Reading a nanobody interface on the enamine deaminase RidA

The binder covers a patch of RidA, an enamine deaminase from Bacillales, where a helix lies alongside two loops. The helix mixes charged side chains with aromatic ones. One loop, near the start of the chain, offers small hydroxyl groups and aliphatic side chains, while the other follows the helix and carries an aspartate and a tryptophan.

Target sequence: MKKINPDTLTSIVTSLISQIVVAPVSQLAFISGQVALNEKGELIGEGDYGLQAKQVFTNVKLALEAIATGPENIVQMKIHVVNHKPELVDSIFRAGFEVFGDQWPLTASTFIGVQALGFEEWLVEVDAIVAISH

Starting nanobody sequence: QVQLVESGGGVVQAGGSLRLSCAASGSGFDLFLVAWYRQAPGNVRRLVAAILVKSGGTNYEDSVRGRFTISRDNAENTVSLQMNSLKPEDTAIYYCNVVWVDLRRGGLTESWGQGTQVTVSS

Computed backbone of the complex, before any changes:
């Protein structure tokens, strides 16, 4: 898997993401958008973006484990934040760093604000595309 | 605008330690993210460590994990990289990269330090 950040594109956030990811693949796995529900369907971190983000990234990690792979094989992530304000970016990435530790993947990433998710109390949703090569 | 002063590089024997410092100065900005990159001769610049300034969240390249520590002093707008158990393969020019919010214009901006040489002799 190659991570490519050409000089013709900004480097401004490449410590958090990669501008381009090129993956050799035999299979693609698509991780559905994860929200801050635990395995029992209980909402974790009601009203709290950081705590919800932590549960969301935990669920992404659990999905990776279920297909016997790790965050290093994530090609793309999309991060959706309800009523996003710029000050939330730090809290969301901190949650990812806490869950993945020193294994935070530099992926082709989208980070956007949305008006709402599937239910009113859900504040953060992350989906992912994963490359599988054996 | 943000001005960066890097310091702390030099020559050290394998197993030694160095502490790099990156001081940001100027007015009308909030720091968002600070990262250290390194570039060995003939190679591309690679991420070493990053810190989210407000929360203190950190991330490290695998090869430096457990040996390097990135930390901040928000009162002085200074970020440091403590490098322990240095190896010859850590030899590179180290660059501080700072991403900040320009409070007068809005949006994200970056600045790069001029680079500081770290040489680890065996």
């Amino acid at each position: 898997m190659k991570k490519i950040n050409p000089d013709t594109l900004t480097s401004i956030v490449t410590s958090l993401i990669s501008q381009i990811v090129v993956a050799p693949v035999s299979q693609l796995a698509f991780i559905s958008g994860q929200v801050a529900l635990n395995e029992k369907g209980e909402l974790i971190g009601e009203g709290d973006y950081g705590l919800q983000a932590k549960q969301v990234f935990t669920n992404v990690k659990l999905a990776l484990e279920a297909i016997a792979t790790g965050p290093e094989n994530i090609v793309q992530m999309k991060i959706h934040v309800v009523n996003h304000k710029p000050e939330l970016v730090d809290s969301i990435f901190r949650a990812g760093f806490e869950v993945f530790g020193d294994q935070w993947p530099l992926t082709a990433s989208t980070f956007i604000g949305v008006q709402a998710l599937g239910f009113e109390e859900w504040l953060v949703e992350v989906d992912a595309i994963v490359a599988i090569s054996h | 605008q943000v001005q960066l002063v890097e310091s702390g590089g030099g020559v050290v024997q394998a197993g030694g330690s160095l502490r790099l410092s990156c001081a940001a100065s100027g007015s009308g900005f909030d720091l968002f993210l600070v990262a250290w990159y390194r570039q060995a001769p003939g190679n591309v610049r690679r991420l070493v460590a990053a810190i989210l300034v407000k929360s203190g969240g950190t991330n490290y390249e695998d090869s430096v994990r457990g040996r390097f520590t990135i930390s901040r002093d928000n009162a002085e707008n200074t970020v440091s990289l403590q490098m322990n158990s240095l190896k010859p393969e850590d030899t590179a020019i180290y660059y501080c990269n700072v991403v900040w919010v320009d409070l007068r214009r809005g949006g994200l901006t970056e600045s790069w330090g001029q680079g500081t040489q770290v040489t680890v002799s065996s």

Residues are numbered sequentially along each chain, with no antibody numbering scheme. Every structure and every effect on binding here is a computational judgment about a modelled interface, and none is measured.

In the starting model, the binder's CDR2 loop lies against the target helix, CDR1 reaches both the helix and target L16, and CDR3 meets target S11 and I12. Framework residues touch both target loops. Each variant is made from the baseline, meaning the best design so far, and is compared with it.

Would G57K be likely to compromise the binder's hold on the target?

Prediction: Yes, and severely. Binder G57, in CDR2, only grazes target R94 and F97, and with lysine there the model finds no convincing bound arrangement. A long positive side chain may be crowded or repelled by R94, or the loop may need glycine's flexibility.

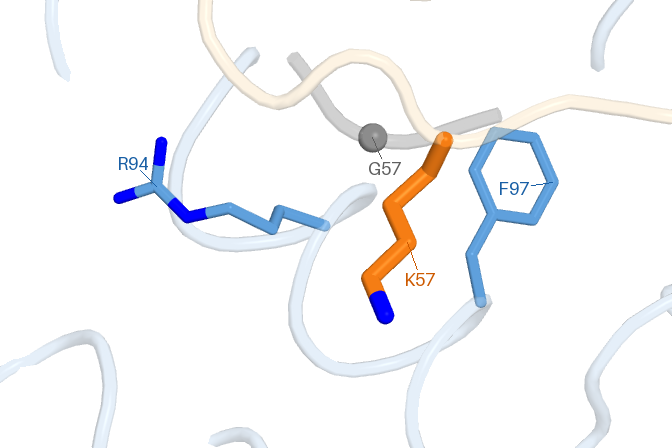
G57K beside target R94 and F97, with the old residue in gray, the new one in orange and the target's residues in blue. Each close-up shows one of several predicted models, with close polar atoms joined by dashes; the text counts only contacts that most of the models share.

Is T109S a good idea or a bad idea for binding?

Prediction: A good idea, as computed affinity rises. This CDR3 edit removes a methyl group and keeps the hydroxyl. Threonine and serine both just brush target I12, so the contacts do not explain the gain. T109S joins the baseline.

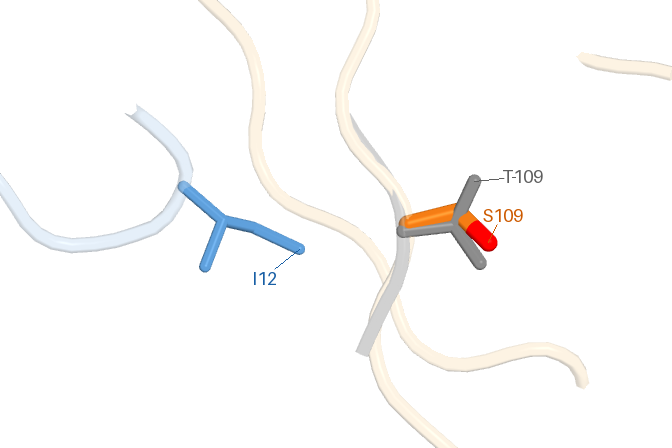
T109S beside target I12.

Would ordering L52V with S55G give you a better binder than you have now?

Prediction: No, expect a much worse one. In CDR2, binder L52 rests against target D90, F93, R94 and F97, while binder S55 hydrogen bonds to D90 through both backbone and side chain and leans on R94. The variant cannot be placed reliably. Valine shortens the hydrophobic reach and glycine removes the hydroxyl, so either edit could be responsible.

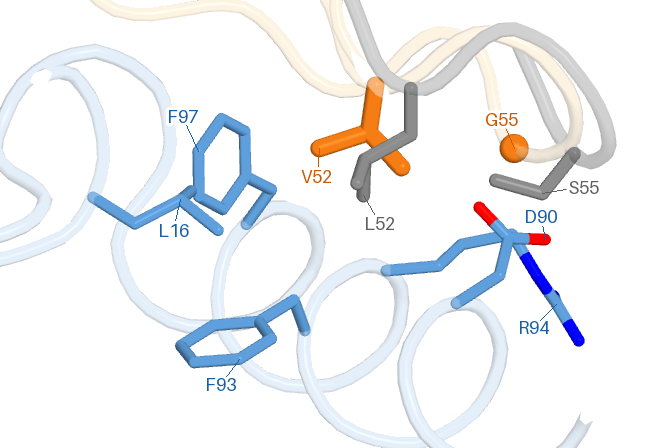
L52V and S55G with target L16, D90, F93, R94 and F97.

How would you rate S55R with V99T: helps, hurts or neutral?

Prediction: It hurts badly. Binder S55 bonds to target D90, and binder V99, in CDR3, makes a nonpolar contact with target I12. No dependable complex emerges after the edits. Arginine could in principle pair with D90, but it also brings bulk and positive charge near target R94, while threonine makes a greasy contact more polar. The two effects cannot be separated here.

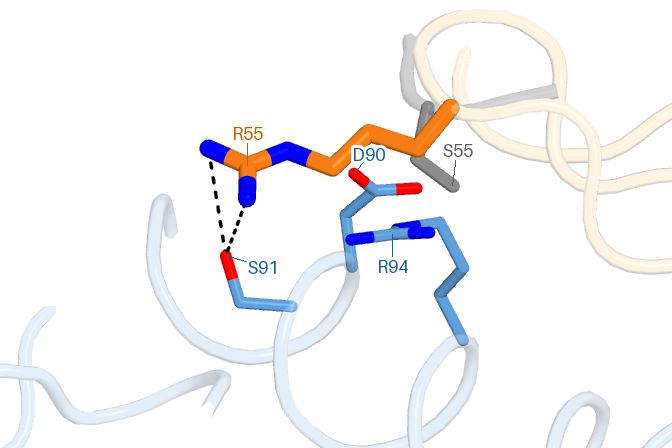
S55R with target D90, S91 and R94.

Is the L52D variant a stronger or weaker binder than the baseline?

Prediction: Far weaker, with no clear modelled position on the target. Leucine suits the rings of target F93 and F97. Aspartate would put a charge against them, and the cost of shedding its water probably outweighs any attraction to target R94. Target D90 may repel it too.

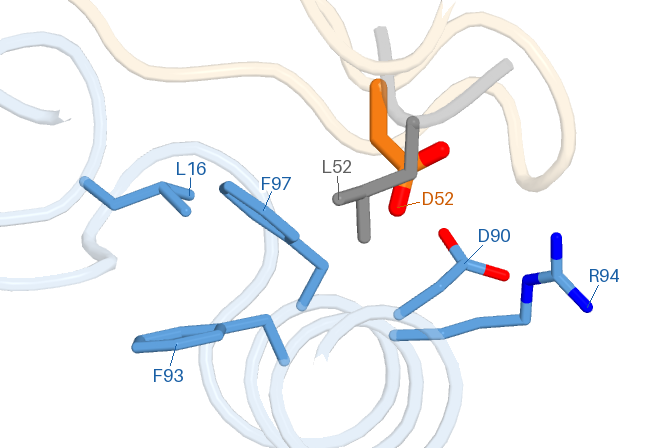
L52D among target L16, D90, F93, R94 and F97.

Does the V53F variant retain less affinity for the target than the baseline?

Prediction: No, its expected affinity is about the same. Although it neighbors L52 in CDR2, binder position 53 makes only glancing contact with target D90 as either valine or phenylalanine. The ring apparently finds nothing new to grip, and the baseline keeps valine.

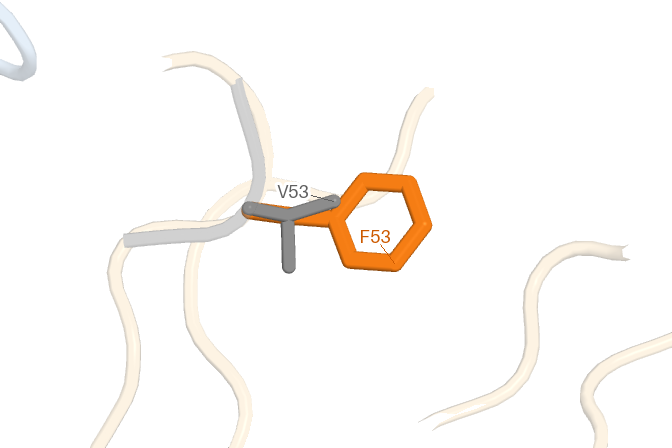
V53F, with no target residue near enough to be drawn.

Would E110R be likely to loosen the binder's hold on the target?

Prediction: Yes, by a wide margin. Binder E110, in CDR3, hydrogen bonds to target S11 and lies against both S11 and I12. With arginine, the model loses confidence in how the proteins meet. Glutamate can accept a hydrogen bond from serine, a role that the longer, positive arginine side chain is unlikely to fill.

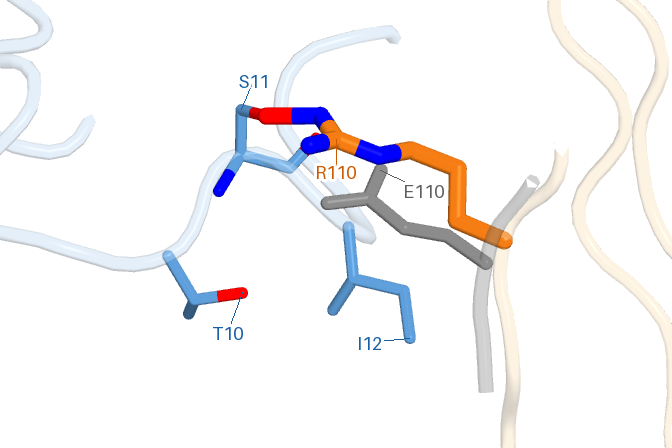
E110R with target T10, S11 and I12.

What about L52K: good idea or bad idea for binding?

Prediction: A bad idea, as modelled binding drops sharply. Leucine's contacts with target D90, F93, R94 and F97 give way to an uncertain placement. Lysine fares poorly just as aspartate does, which suggests that losing leucine's nonpolar fit matters more than the sign of the charge.

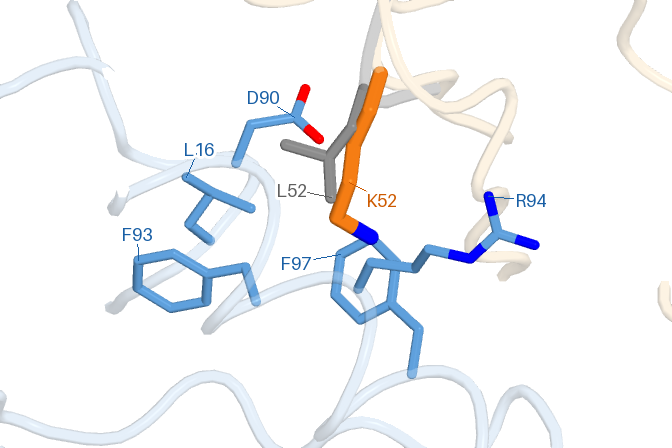
L52K overlaid on the baseline pose, with target L16, D90, F93, R94 and F97.

Would ordering F32L with S55K get you a better binder?

Prediction: No, a far worse one by the model's estimate. Binder F32, in CDR1, sits against target L16, V89 and D90, and binder S55 bonds to that same aspartate. The variant has no trustworthy pose. Every replacement of S55 so far accompanies a large loss, hinting that its small hydroxyl side chain matters, but each comes with a second edit.

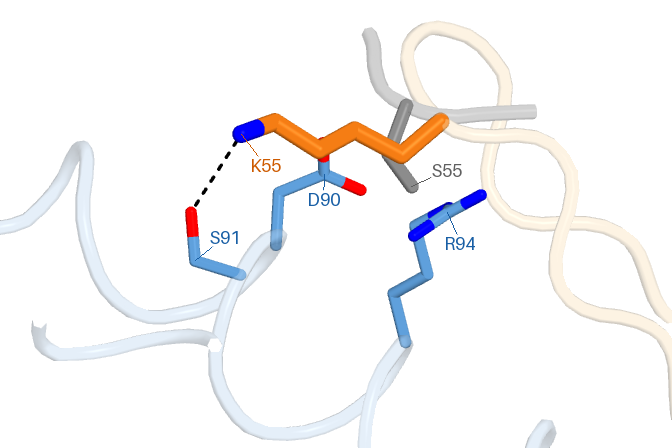
S55K with target D90, S91 and R94.

Does F32M with L52H help, hurt or make no difference?

Prediction: It hurts greatly. The edits replace the binder's ring against target L16 and V89 with a flexible chain, and its leucine against target F93 and F97 with a polar ring. No credible docking results. The histidine is a plausible cause given the other edits at position 52, though methionine may contribute.

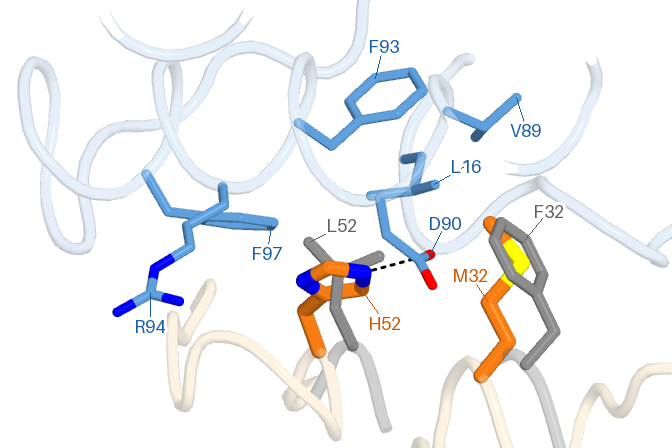
F32M and L52H with target L16, V89, D90, F93, R94 and F97.

Does the L52Y variant bind more strongly or more weakly than the baseline?

Prediction: Much more weakly, and the model cannot settle on a complex. Tyrosine might seem a natural partner for target F93 and F97, but it is larger and more rigid than leucine and ends in a hydroxyl. The site appears to select for shape as well as hydrophobicity.

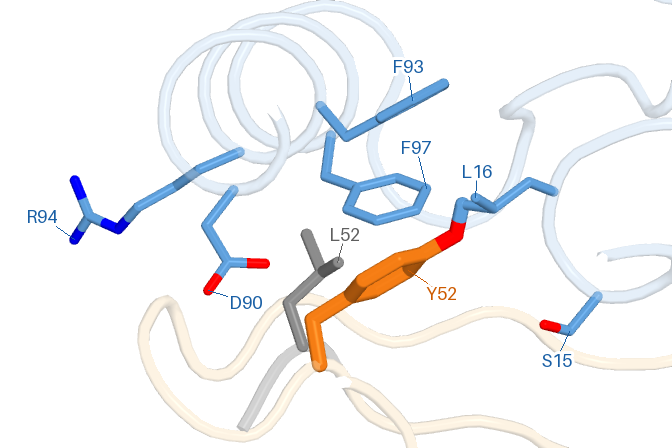
L52Y with target S15, L16, D90, F93, R94 and F97.

Does the A50V variant keep less affinity than the baseline?

Prediction: No, it is expected to have more. Binder A50, in CDR2, hardly reaches target S15, whereas valine packs against both S15 and F97. Its two extra methyl groups probably fill a gap between the target's loop and helix. Binder L52 loses its packing against target D90 in this model, but the balance is favorable and A50V is carried forward.

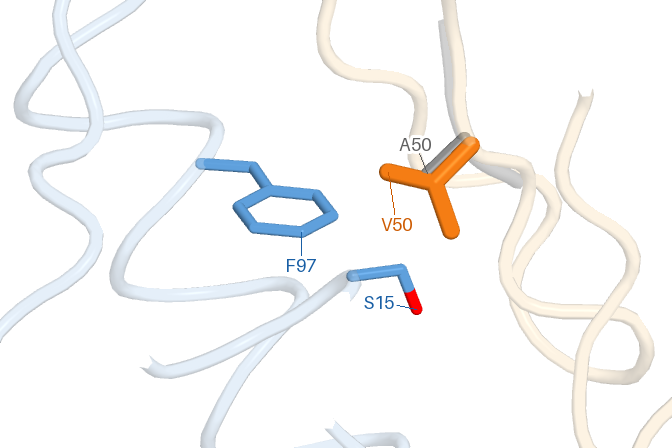
A50V with target S15 and F97.

Would V53M with L108V be likely to compromise the binder's hold?

Prediction: Unlikely; the hold would probably tighten. Binder position 53 still only skims target D90. In CDR3, L108 lightly touches target I12 and V13, and valine keeps just the touch on I12. The new packing appears elsewhere, between binder K54 and target D90 and between binder E110 and target S11, so the loops may settle differently. Neither edit can take the credit alone, and both enter the baseline.

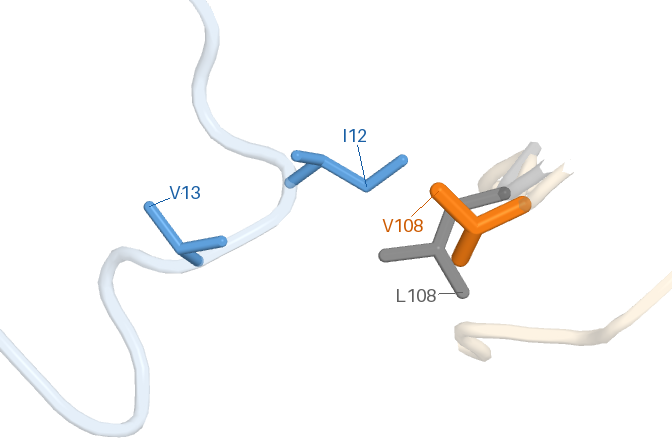
L108V with target I12 and V13.

Is A35T with E110Y a good or a bad idea for binding?

Prediction: A bad idea, with a steep fall in computed binding and no well-defined pose. Binder A35, in CDR1, lies just within reach of target S15, where threonine might crowd. Tyrosine removes the binder's carboxylate beside target S11 and I12. The result echoes E110R, although this pair does not isolate the cause.

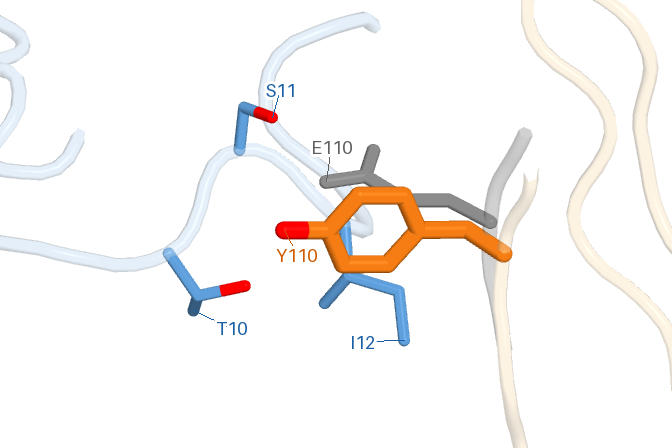
E110Y with target T10, S11 and I12.

Would ordering F32L by itself give you a better binder than the baseline?

Prediction: No, expect an equivalent one. Leucine gives up the ring's packing against target L16, V89 and D90 and keeps only a faint contact with D90, so that packing seems dispensable. This points toward S55K as the trouble in the earlier pair, though the baseline has since changed. Binder F32 stays.

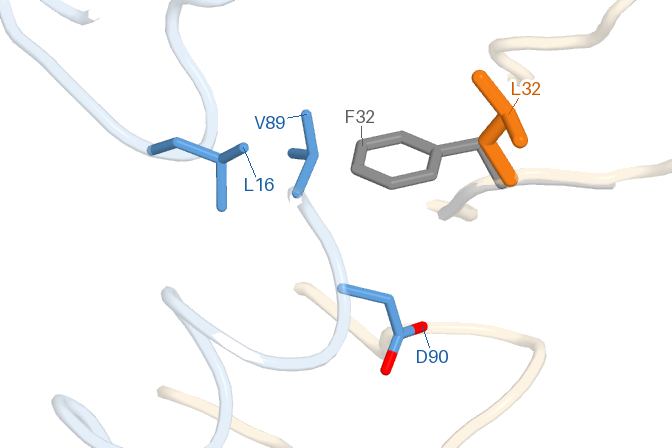
F32L with target L16, V89 and D90.

How does L52R rate: helps, hurts or neutral?

Prediction: It hurts heavily, leaving the binder without a reliable modelled seat. Arginine could offer target D90 a salt bridge, but it would also put a bulky charged group near target F93, F97 and R94. Once more, the likely cost is the loss of leucine's compact nonpolar fit.

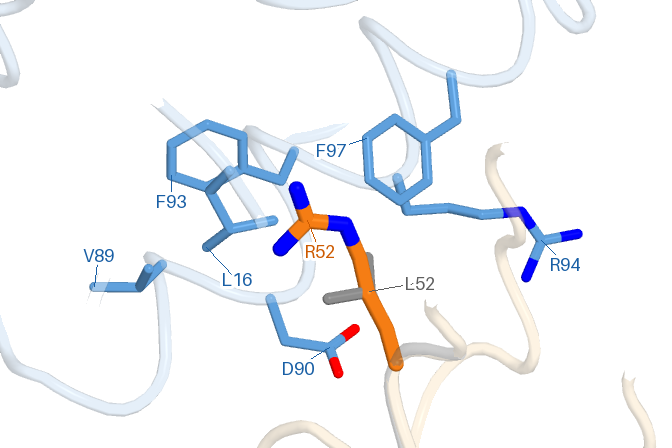
L52R overlaid on the baseline pose, with target L16, V89, D90, F93, R94 and F97.

Is the F32Y variant a stronger or weaker binder than the baseline?

Prediction: Neither; it is computed to be about on par. Tyrosine keeps the contact with target V89 and adds a hydrogen bond to the backbone of target P86, but no longer packs against L16 or D90. The changes may cancel, or the position may simply be tolerant, as F32L suggests. The edit is not kept.

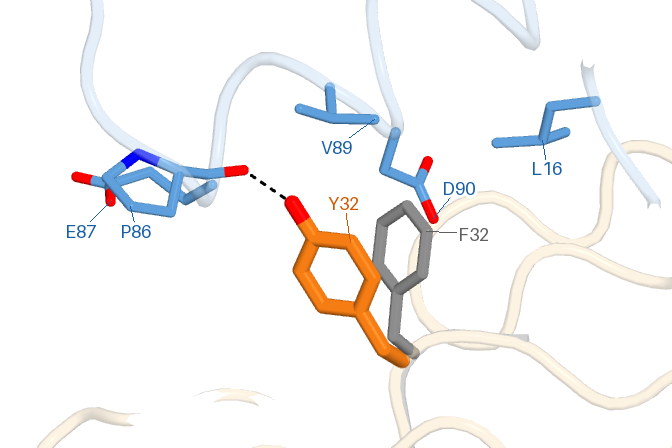
F32Y with target L16, P86, E87, V89 and D90.

Does the G56Y variant retain less affinity than the baseline?

Prediction: No, modelled affinity is roughly unchanged. Glycine and tyrosine at this CDR2 position both have only marginal contact with target R94, so the ring presumably finds room away from the interface. The baseline keeps G56.

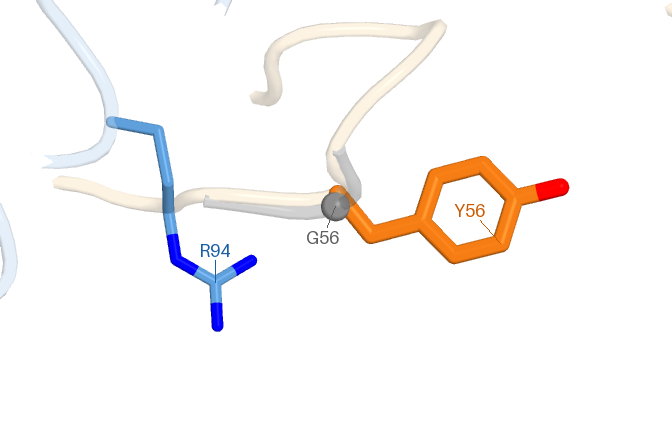
G56Y beside target R94.

The best design overall carries A50V, V53M, L108V and T109S. It is predicted to bind far better than the starting nanobody, and its interface is modelled with confidence.

Final sequence: QVQLVESGGGVVQAGGSLRLSCAASGSGFDLFLVAWYRQAPGNVRRLVAVILMKSGGTNYEDSVRGRFTISRDNAENTVSLQMNSLKPEDTAIYYCNVVWVDLRRGGVSESWGQGTQVTVSS

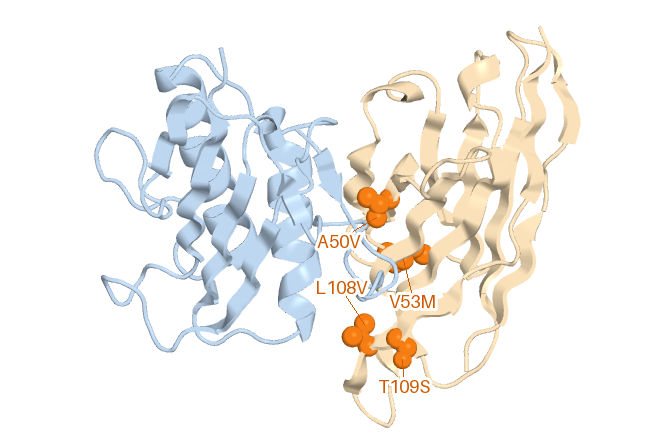
The final complex, with the target in pale blue, the binder in pale orange and the side chains that differ from the start as orange spheres.

Against this target, the predictions favor a closely fitted CDR2. Keep leucine at binder position 52, against target F93 and F97, and a small branched hydrophobe such as valine at 50, bridging target S15 and F97. Serine at 55 hydrogen bonds to target D90 and looks worth keeping, although it is never edited alone. In CDR3, the predictions favor glutamate at 110 to bond with target S11.

The final model also places binder V99 against target I12, L33 against target L16, Y37 at target T14 and S15, L47 against target S15 and L106, K54 at target D90, N59 against target F97 and W104, and R65 in a salt bridge with target D102. No variant tests these individually. Binder positions 32, 53 and 56 tolerate the single edits tried, and predicted gains accompany modest trimming at 109 and, together with V53M, at 108. What the predictions disfavor is a charge or a bulky ring at 52, lysine at 57, arginine at 110 and, less certainly, a long positive side chain at 55.